# Pairing with an acidic strand on a DUF2262 protein

How does a small protein grip a surface where backbone hydrogen-bonding groups lie among acidic side chains and aromatic rings? Burying polar groups costs energy unless they find new partners. That is the problem posed by our target, a DUF2262 domain-containing protein from Acaryochloris. The structures and binding effects we discuss all come from computation, and none is an experimental finding.

Target: MDHDFLSEITRDGEDGIITIEYEGHTIDIRLISDGQPFGMALQLATEIIEQLPEYDVVAKNIIVNDLCDIYNNGWNEYDEVQADGSLKSVSHPPLTTTEFEQKFFLAGVNITGNTVVELFYDNSGLFWGHAVLVQSLNGSDFNTARAELLG

Starting minibinder: LEGLTFYIRTDLDDPNGFVEKPSYEALLDFLEELFRSAGFSEEEAREGANLPSAPEHFPIEIRVEKR

Computed backbone of the complex, before any changes:
């Protein structure tokens, strides 16, 4: 990672946004001061950005571990509402862990103070428009991080 | 359809386009607003905001969880 992103921070009051190119698309890194000096969030954001591919791998492993079985045992099955009000059962084949992982694309990052890192993932519609979040409450230490469905 | 939570999308090319409606009434309200935002009159929107009629005017998909 180069450090040119430090010269291109867009401020929004107490907060900021760093926009980077990652894997062929643009993502925003939002820096949320939360009543602390902006430099706290900036320092954590810099650490994340400098090793973003490594954090992305870690986060996707957490997503697979926490959510793959949930998808294969519930979200891949649903009822469609027909015009007459009846319900038609739909079931998609289970995904392997590799196939499941391949559906996830880092879409954004929120950094709050020097304590919270949130990685948001596009999941290719597997969870019906719900976003997937990997959240650390311990800065750049994802050892206790979990994946969550938002929505 | 009572007691169900619904997920509806109006862009069938967008797999992330589902929005949650917590009840059948909320789903019908959403359909009515879909008609109104598309320029239909208030009467037309009320008449069209139902399961048989709405798909004749809009590409929509509606899902419910298996519970």
């Amino acid at each position: 990672m180069d450090h040119d992103f430090l010269s291109e921070i867009t401020r929004d009051g107490e907060d900021g946004i760093i926009t980077i190119e990652y894997e062929g698309h643009t993502i925003d890194i939002r820096l949320i001061s939360d009543g602390q000096p902006f430099g706290m969030a900036l320092q954590l954001a810099t650490e994340i950005i400098e090793q973003l591919p490594e954090y992305d791998v870690v986060a996707k492993n957490i997503i697979v571990n926490d959510l793959c079985d949930i998808y294969n045992n519930g979200w891949n099955e649903y009822d469609e509402v027909q015009a007459d009000g009846s319900l038609k059962s739909v079931s998609h084949p289970p995904l392997t862990t590799t196939e499941f992982e391949q559906k996830f694309f880092l879409a954004g990052v929120n950094i709050t103070g020097n304590t919270v890192v949130e990685l948001f993932y596009d999941n290719s519609g597997l969870f019906w428009g719900h976003a997937v979040l990997v959240q650390s409450l311990n800065g750049s230490d994802f050892n206790t991080a979990r994946a969550e469905l938002l929505g | 359809l009572e007691g169900l939570t619904f997920y509806i999308r109006t862009d069938l090319d967008d797999p992330n386009g589902f929005v949650e409606k917590p009840s059948y009434e909320a789903l019908l309200d959403f359909l009515e607003e879909l008609f109104r935002s598309a320029g239909f009159s208030e009467e037309e929107a009320r008449e069209g905001a139902n399961l048989p009629s709405a798909p004749e005017h809009f590409p929509i998909e509606i899902r419910v969880e298996k519970r």

The binder has 67 residues, so every higher number belongs to the target. Its third strand pairs with the target's, Ile62 to Val81 and Val64 to Asp79, while Asn16 hydrogen-bonds to Asp122 and the Gly125 backbone. Each step edits the incumbent, the best design so far.

## Glu20 to Pro, Arg63 to Asn

Glu20, in the binder's second strand, has no steady target contact. Arg63, in the third, lies against the target's Tyr78 and hydrogen-bonds to it. Predicted binding is weaker, with no reliable pose. Asparagine may be too short for Tyr78, and proline may disturb its strand.

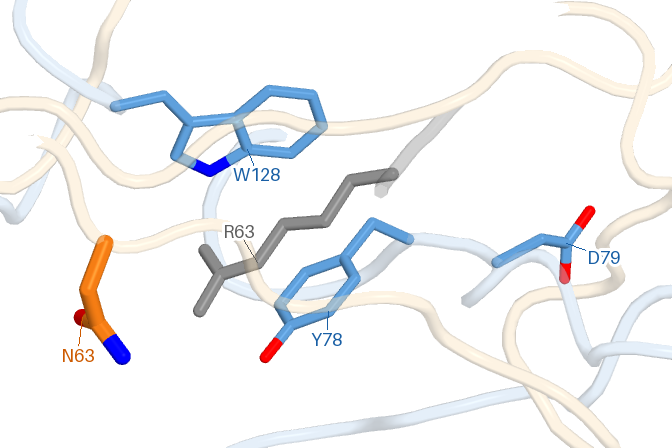
Arg63 to Asn, overlaid on the earlier pose near Tyr78 and Trp128, with the old side chain gray, the new one orange and target residues blue. Dashes in these pictures mark polar contacts in a single prediction; the text goes by what most predictions agree on, which may be fewer bonds.

## Glu20 to Gln, Arg63 to Met

The same two residues change, one free of steady contacts and one holding Tyr78. The variant is predicted to bind worse, and its placement is uncertain. Methionine keeps much of arginine's length, so the missing charge and hydrogen-bond donors may matter.

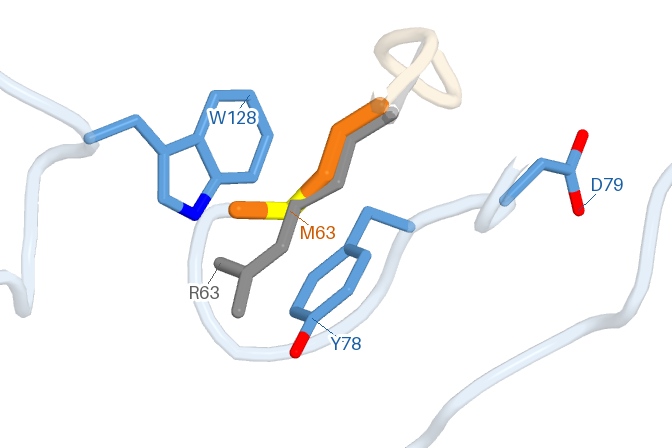
Arg63 to Met near the target's Tyr78, Asp79 and Trp128.

## Leu51 to Tyr, Pro52 to Phe

In the binder's third helix, Leu51 rests on the target's Val81 and Ala83, and Pro52 grazes Ala83. The modelled interface deteriorates, leaving no trustworthy pose. Two large rings may overcrowd this patch of small side chains.

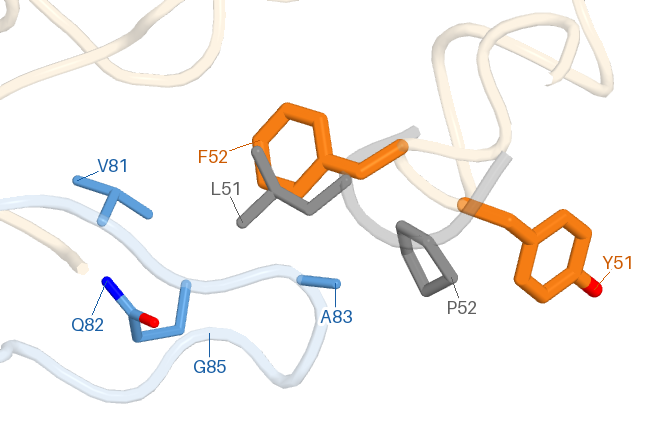
Leu51 to Tyr and Pro52 to Phe, overlaid on the earlier pose near Val81 and Ala83.

## Leu1 to Asn, Pro15 to Leu

Leu1 brushes the target's Gly85 and Leu87, while Pro15, in a loop, sits against Ser124. Predicted binding is weaker, and the arrangement is in doubt. Proline's rigidity may help position the neighbouring Asn16.

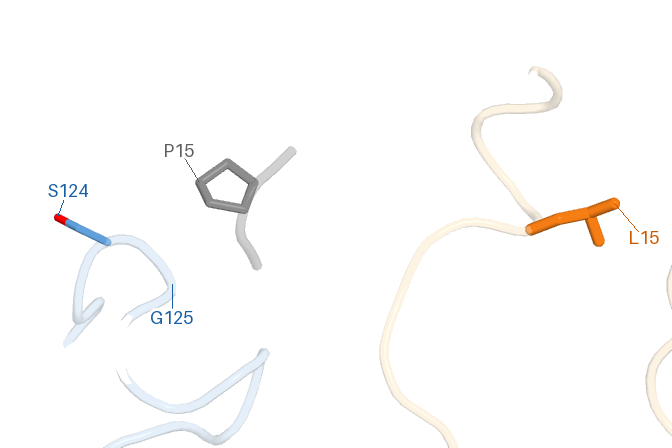
Pro15 to Leu, overlaid on the earlier pose near Ser124 and Gly125.

## Glu20 to Phe, Pro52 to Glu

Neither old residue touches much: Glu20 nothing steadily, Pro52 just the edge of Ala83. This design is predicted to bind worse, without a dependable pose. Such sparse contacts offer no explanation.

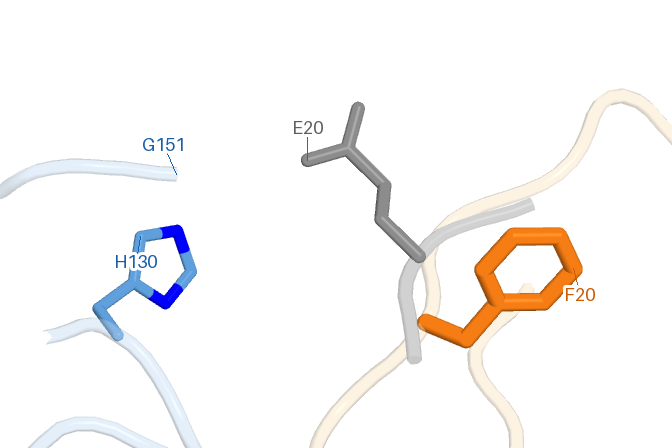
Glu20 to Phe, overlaid on the earlier pose near His130 and Gly151.

## Asn50 to Thr, Pro55 to His

Asn50 lies in a loop and Pro55 in the third helix, neither in steady contact with the target. The modelled interface improves greatly, and both edits enter the incumbent. His55 now reaches Ala83, while Thr50 stays clear. Elsewhere, Glu61 settles against Glu80 and Arg63 against Trp128. Histidine plausibly extends the interface, though threonine could contribute by shaping the loop.

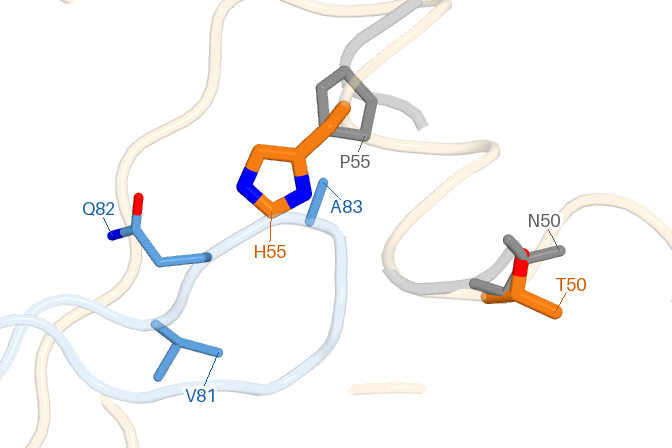
Pro55 to His and Asn50 to Thr near Val81, Gln82 and Ala83.

## Glu61 to Gln, Lys66 to Leu

Glu61 lies against the like-charged Glu80. Lys66 touches Glu77 and Tyr78, forms a salt bridge with Asp79 and hydrogen-bonds to Ser89. Predicted binding is much weaker. Gln61 hydrogen-bonds to Glu80, which also gains a salt bridge from Arg63, but Leu66 merely leans on Tyr78 and Asp79. Losing lysine's polar bonds probably outweighs those gains.

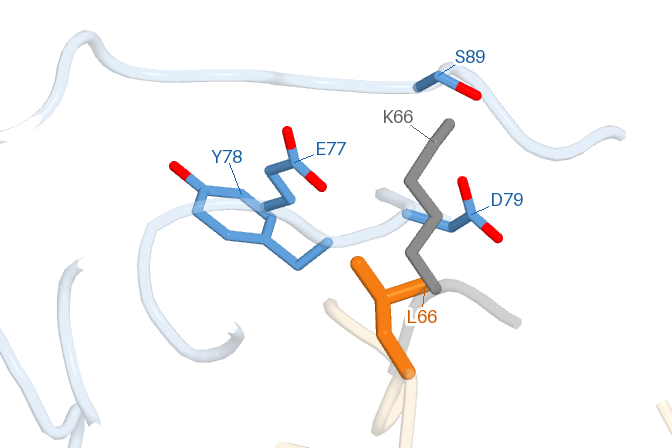
Lys66 to Leu among Glu77, Tyr78, Asp79 and Ser89.

## Phe18 to Trp, His55 to Leu

The binder's Phe18 rests on Trp128, and His55 on Ala83. The variant is predicted to bind far worse, and no convincing pose emerges. Tryptophan may be too bulky, or leucine may poorly replace a polar ring.

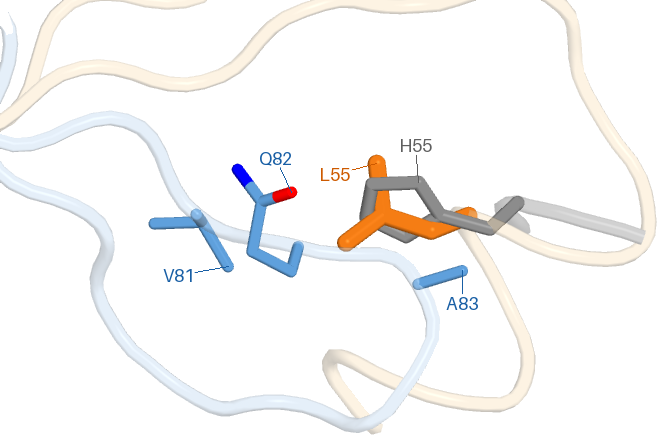
His55 to Leu near Val81, Gln82 and Ala83.

## Pro15 to Lys, Phe18 to Trp

These loop residues touch the target's Ser124 and Trp128, respectively. The modelled interface deteriorates. Both replacements keep those partners, although Glu61 slips off Glu80. Trp18 can evidently fit, which casts some suspicion on Leu55 in the previous step.

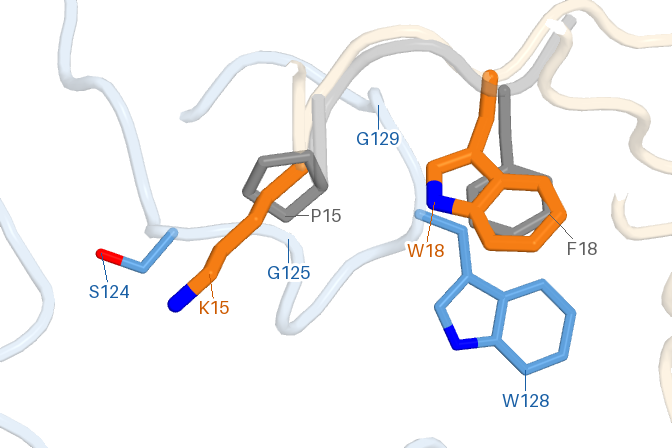
Pro15 to Lys and Phe18 to Trp near Ser124 and Trp128.

## Tyr7 to Phe, Val64 to Ile

Tyr7, in the first strand, contacts Trp128. Val64 pairs with the Asp79 backbone and nestles against Asp79 and Leu87. Predicted binding is much weaker. Phe7 touches Trp128 and His130, while Ile64 keeps its backbone bond and touches Val81 and Leu87. Lys66 loses its bond to Ser89, perhaps because the extra carbon nudges the strand, though the missing tyrosine hydroxyl could also matter.

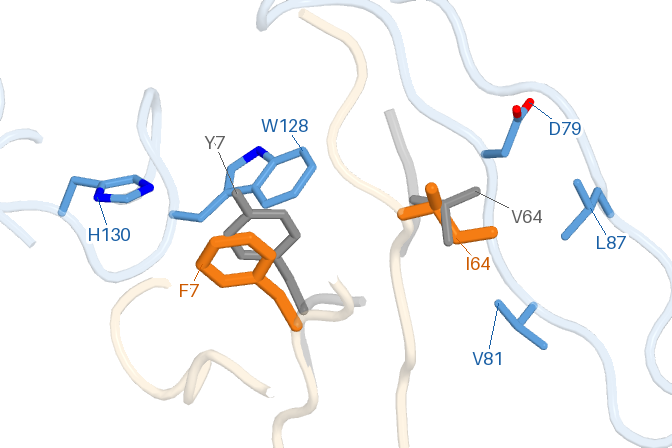
Val64 to Ile and Tyr7 to Phe with Asp79, Val81, Leu87, Trp128 and His130.

## Pro52 to Glu, His55 to Tyr

Both old residues now rest on the target's Ala83. Predicted binding is essentially unchanged, so the incumbent stays. Glu52 makes a backbone hydrogen bond with Ala83. Tyr55 bonds to the Val81 backbone and covers Gln82 and Ala83, while Glu61 leaves Glu80. New contacts do not guarantee a net gain.

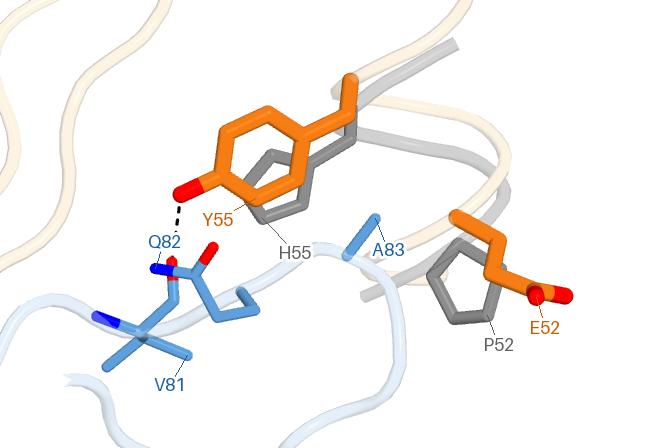
His55 to Tyr and Pro52 to Glu along Val81, Gln82 and Ala83.

## Pro15 to Ile, Glu65 to Ser

Pro15 meets Ser124, and Glu65, just past the third strand, lies on Trp128. The modelled interface deteriorates sharply, and the binder's position becomes uncertain. The loop may miss proline's constraint, and serine offers tryptophan little surface.

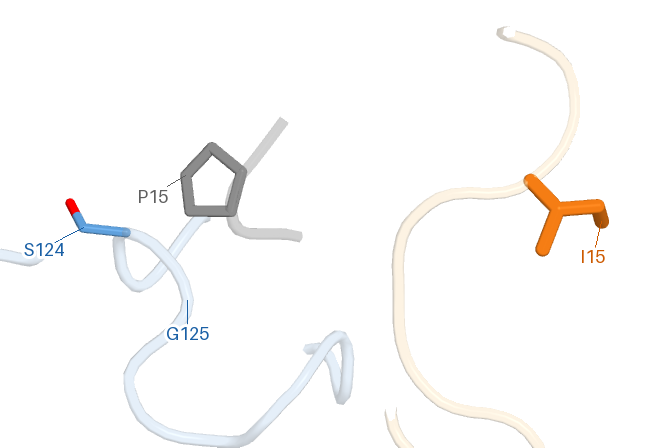
Pro15 to Ile, overlaid on the earlier pose near Ser124 and Gly125.

## Lys21 to Leu, Pro52 to Glu

Lys21, in the second strand, has no steady target partner, while Pro52 touches Ala83. The design is predicted to bind better and becomes the incumbent. Leu21 stays off the target, and Glu52 again bonds backbone to backbone with Ala83. Replacing proline frees an amide hydrogen, which may help. However, Glu52 brought no net gain in two earlier pairings, so the accompanying edit may matter too.

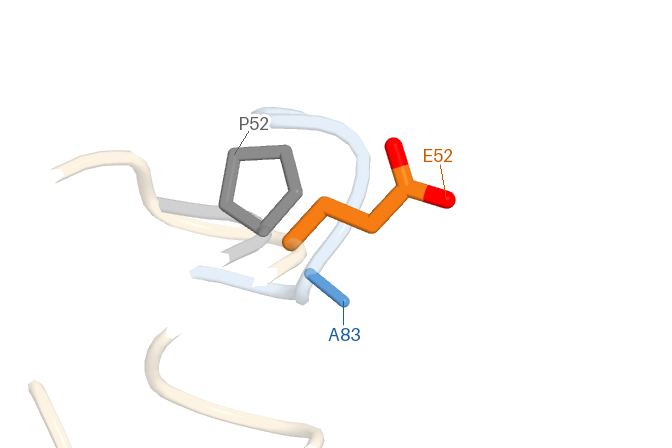
Pro52 to Glu beside the target's Ala83.

## Phe6 to Trp, Pro15 to Tyr

Phe6, in the first strand, lies on Val81, and Pro15 on Ser124. Predicted binding is far weaker. Trp6 keeps Val81, and Tyr15 moves to Phe105 and Asp122. Leu51 loses Ala83 and Lys66 its bond to Ser89, suggesting that the larger rings displace the binder.

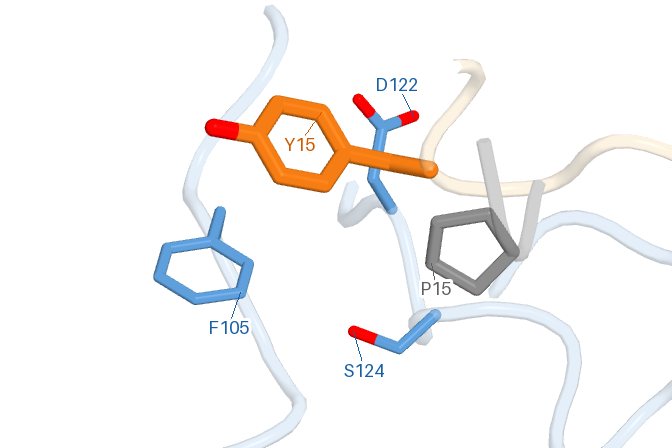
Pro15 to Tyr near Phe105, Asp122 and Ser124, with the old binder overlaid on the new pose.

## Arg63 to Tyr, Lys66 to Asn

Arg63 bonds to Tyr78 and touches Trp128, while Lys66 engages Tyr78, Asp79 and Ser89. The variant is predicted to bind much worse. Tyr63 touches Tyr78 and Glu80, and Asn66 only Tyr78. Both residues' polar bonds vanish, as does one the incumbent makes from His55 to the Val81 backbone. Removing two positive charges beside an acidic strand is the likely cost.

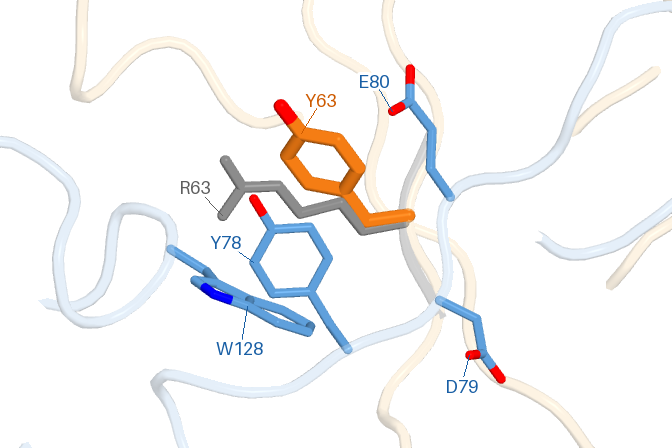
Arg63 to Tyr among Tyr78, Asp79, Glu80 and Trp128.

## Glu20 to Tyr, Glu65 to Pro

Glu20 just grazes His130, and Glu65 lies on Trp128. Predicted binding is stronger, and both edits carry forward. Tyr20 has no steady contact, while Pro65 stays on Trp128. Tyr7 gains a hydrogen bond to His130 and Lys66 presses against Asp79, although Leu51 and Val64 lose some packing. Proline may stiffen the strand's end, and shedding two negative charges may suit this acidic target.

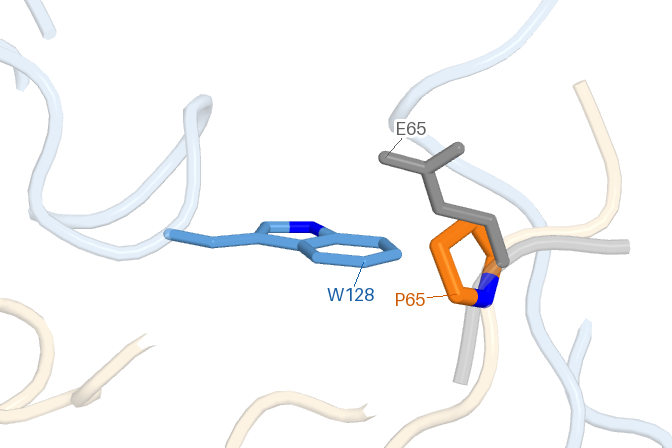
Glu65 to Pro beside the target's Trp128.

## Tyr7 to Thr, Glu61 to Asp

Tyr7 contacts Trp128 and His130, hydrogen-bonding to the latter, while Glu61 sits near Glu80. The modelled interface deteriorates markedly. Thr7 hardly reaches Trp128, and Asp61 still faces a like charge. Leu51 regains Ala83 and His55 meets Gln82, but these apparently cannot offset the lost ring.

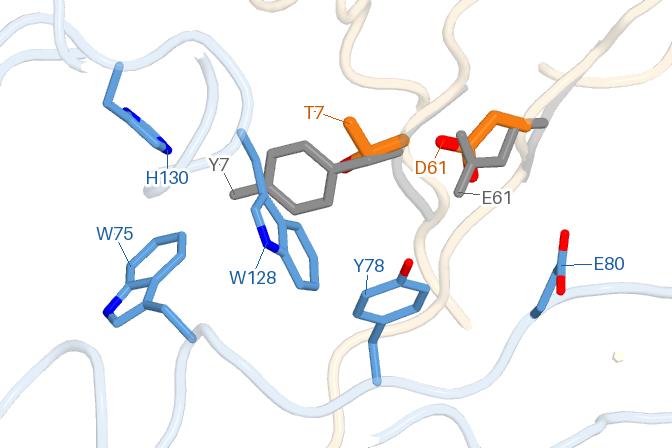
Tyr7 to Thr and Glu61 to Asp with Tyr78, Glu80, Trp128 and His130.

## Asp29 to Glu, His55 to Tyr

Asp29, in the first helix, has no steady target contact. His55 bonds to the Val81 backbone and touches Ala83. Predicted binding holds about level, and the incumbent remains. Glu29 stays clear, Tyr55 keeps both interactions and adds Gln82, and Leu51 regains Ala83. Either polar ring seems to serve.

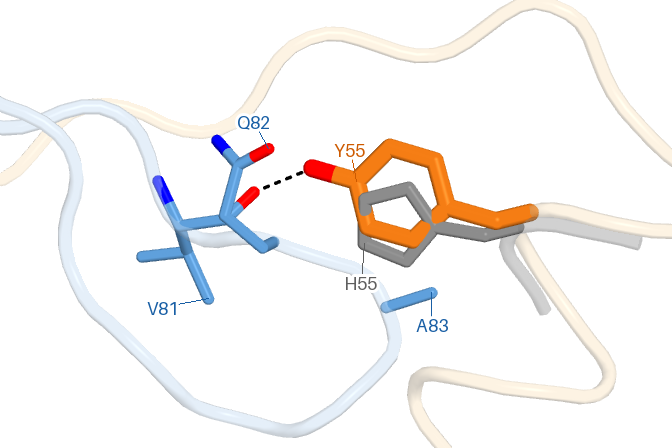
His55 to Tyr along Val81, Gln82 and Ala83.

## Pro15 to Tyr, Val64 to Ile

Pro15 touches Ser124, and Val64 pairs with the Asp79 backbone. This variant is predicted to bind far worse. Tyr15 meets Asp122 and Ser124, and Ile64 adds Val81 and Leu87. However, Asn16 loses both hydrogen bonds and Tyr7 its bond to His130. The added bulk seems to disrupt polar contacts nearby.

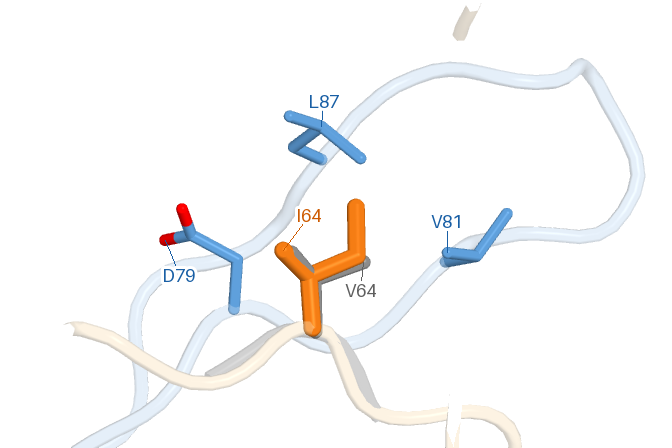
Val64 to Ile among Asp79, Val81 and Leu87.

## What this target wants

The best design carries Tyr20, Leu21, Thr50, Glu52, His55 and Pro65. It is predicted to bind far better than the start, with a confidently modelled interface.

Final minibinder: LEGLTFYIRTDLDDPNGFVYLPSYEALLDFLEELFRSAGFSEEEAREGATLESAHEHFPIEIRVPKR

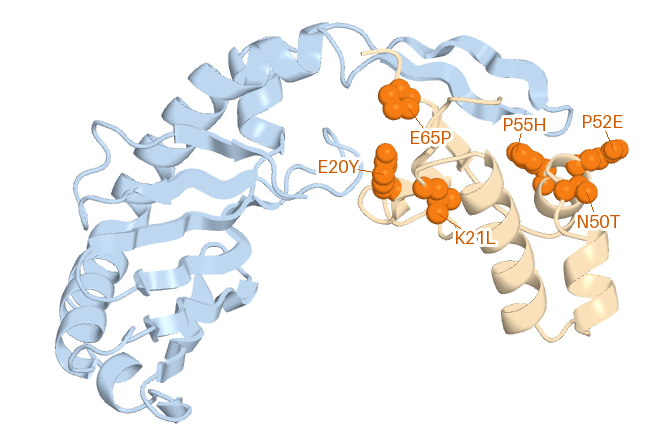
The final complex, with the target pale blue, the binder pale orange and changed side chains as orange spheres.

Because edits came in pairs, individual preferences remain inferences. The predictions favor preserving the strand pairing through the binder's Ile62 and Val64, with long, positive side chains at 63 and 66 facing the target's Tyr78 and Asp79. Around the target's Trp128, they favor the rings of Tyr7, Phe18 and Pro65, with Tyr7 also bonding to His130.

At the target's Val81 and Ala83, they favor Phe6 and Leu51 for packing, a backbone hydrogen bond from position 52, and histidine or tyrosine at 55. Beside the target's Asp122 to Gly125 stretch, they favor keeping Pro15 and Asn16.

The predictions argue against replacing Pro15, neutralizing Arg63 or Lys66, shrinking Tyr7, and adding bulk at 6, 18, 51 or 64.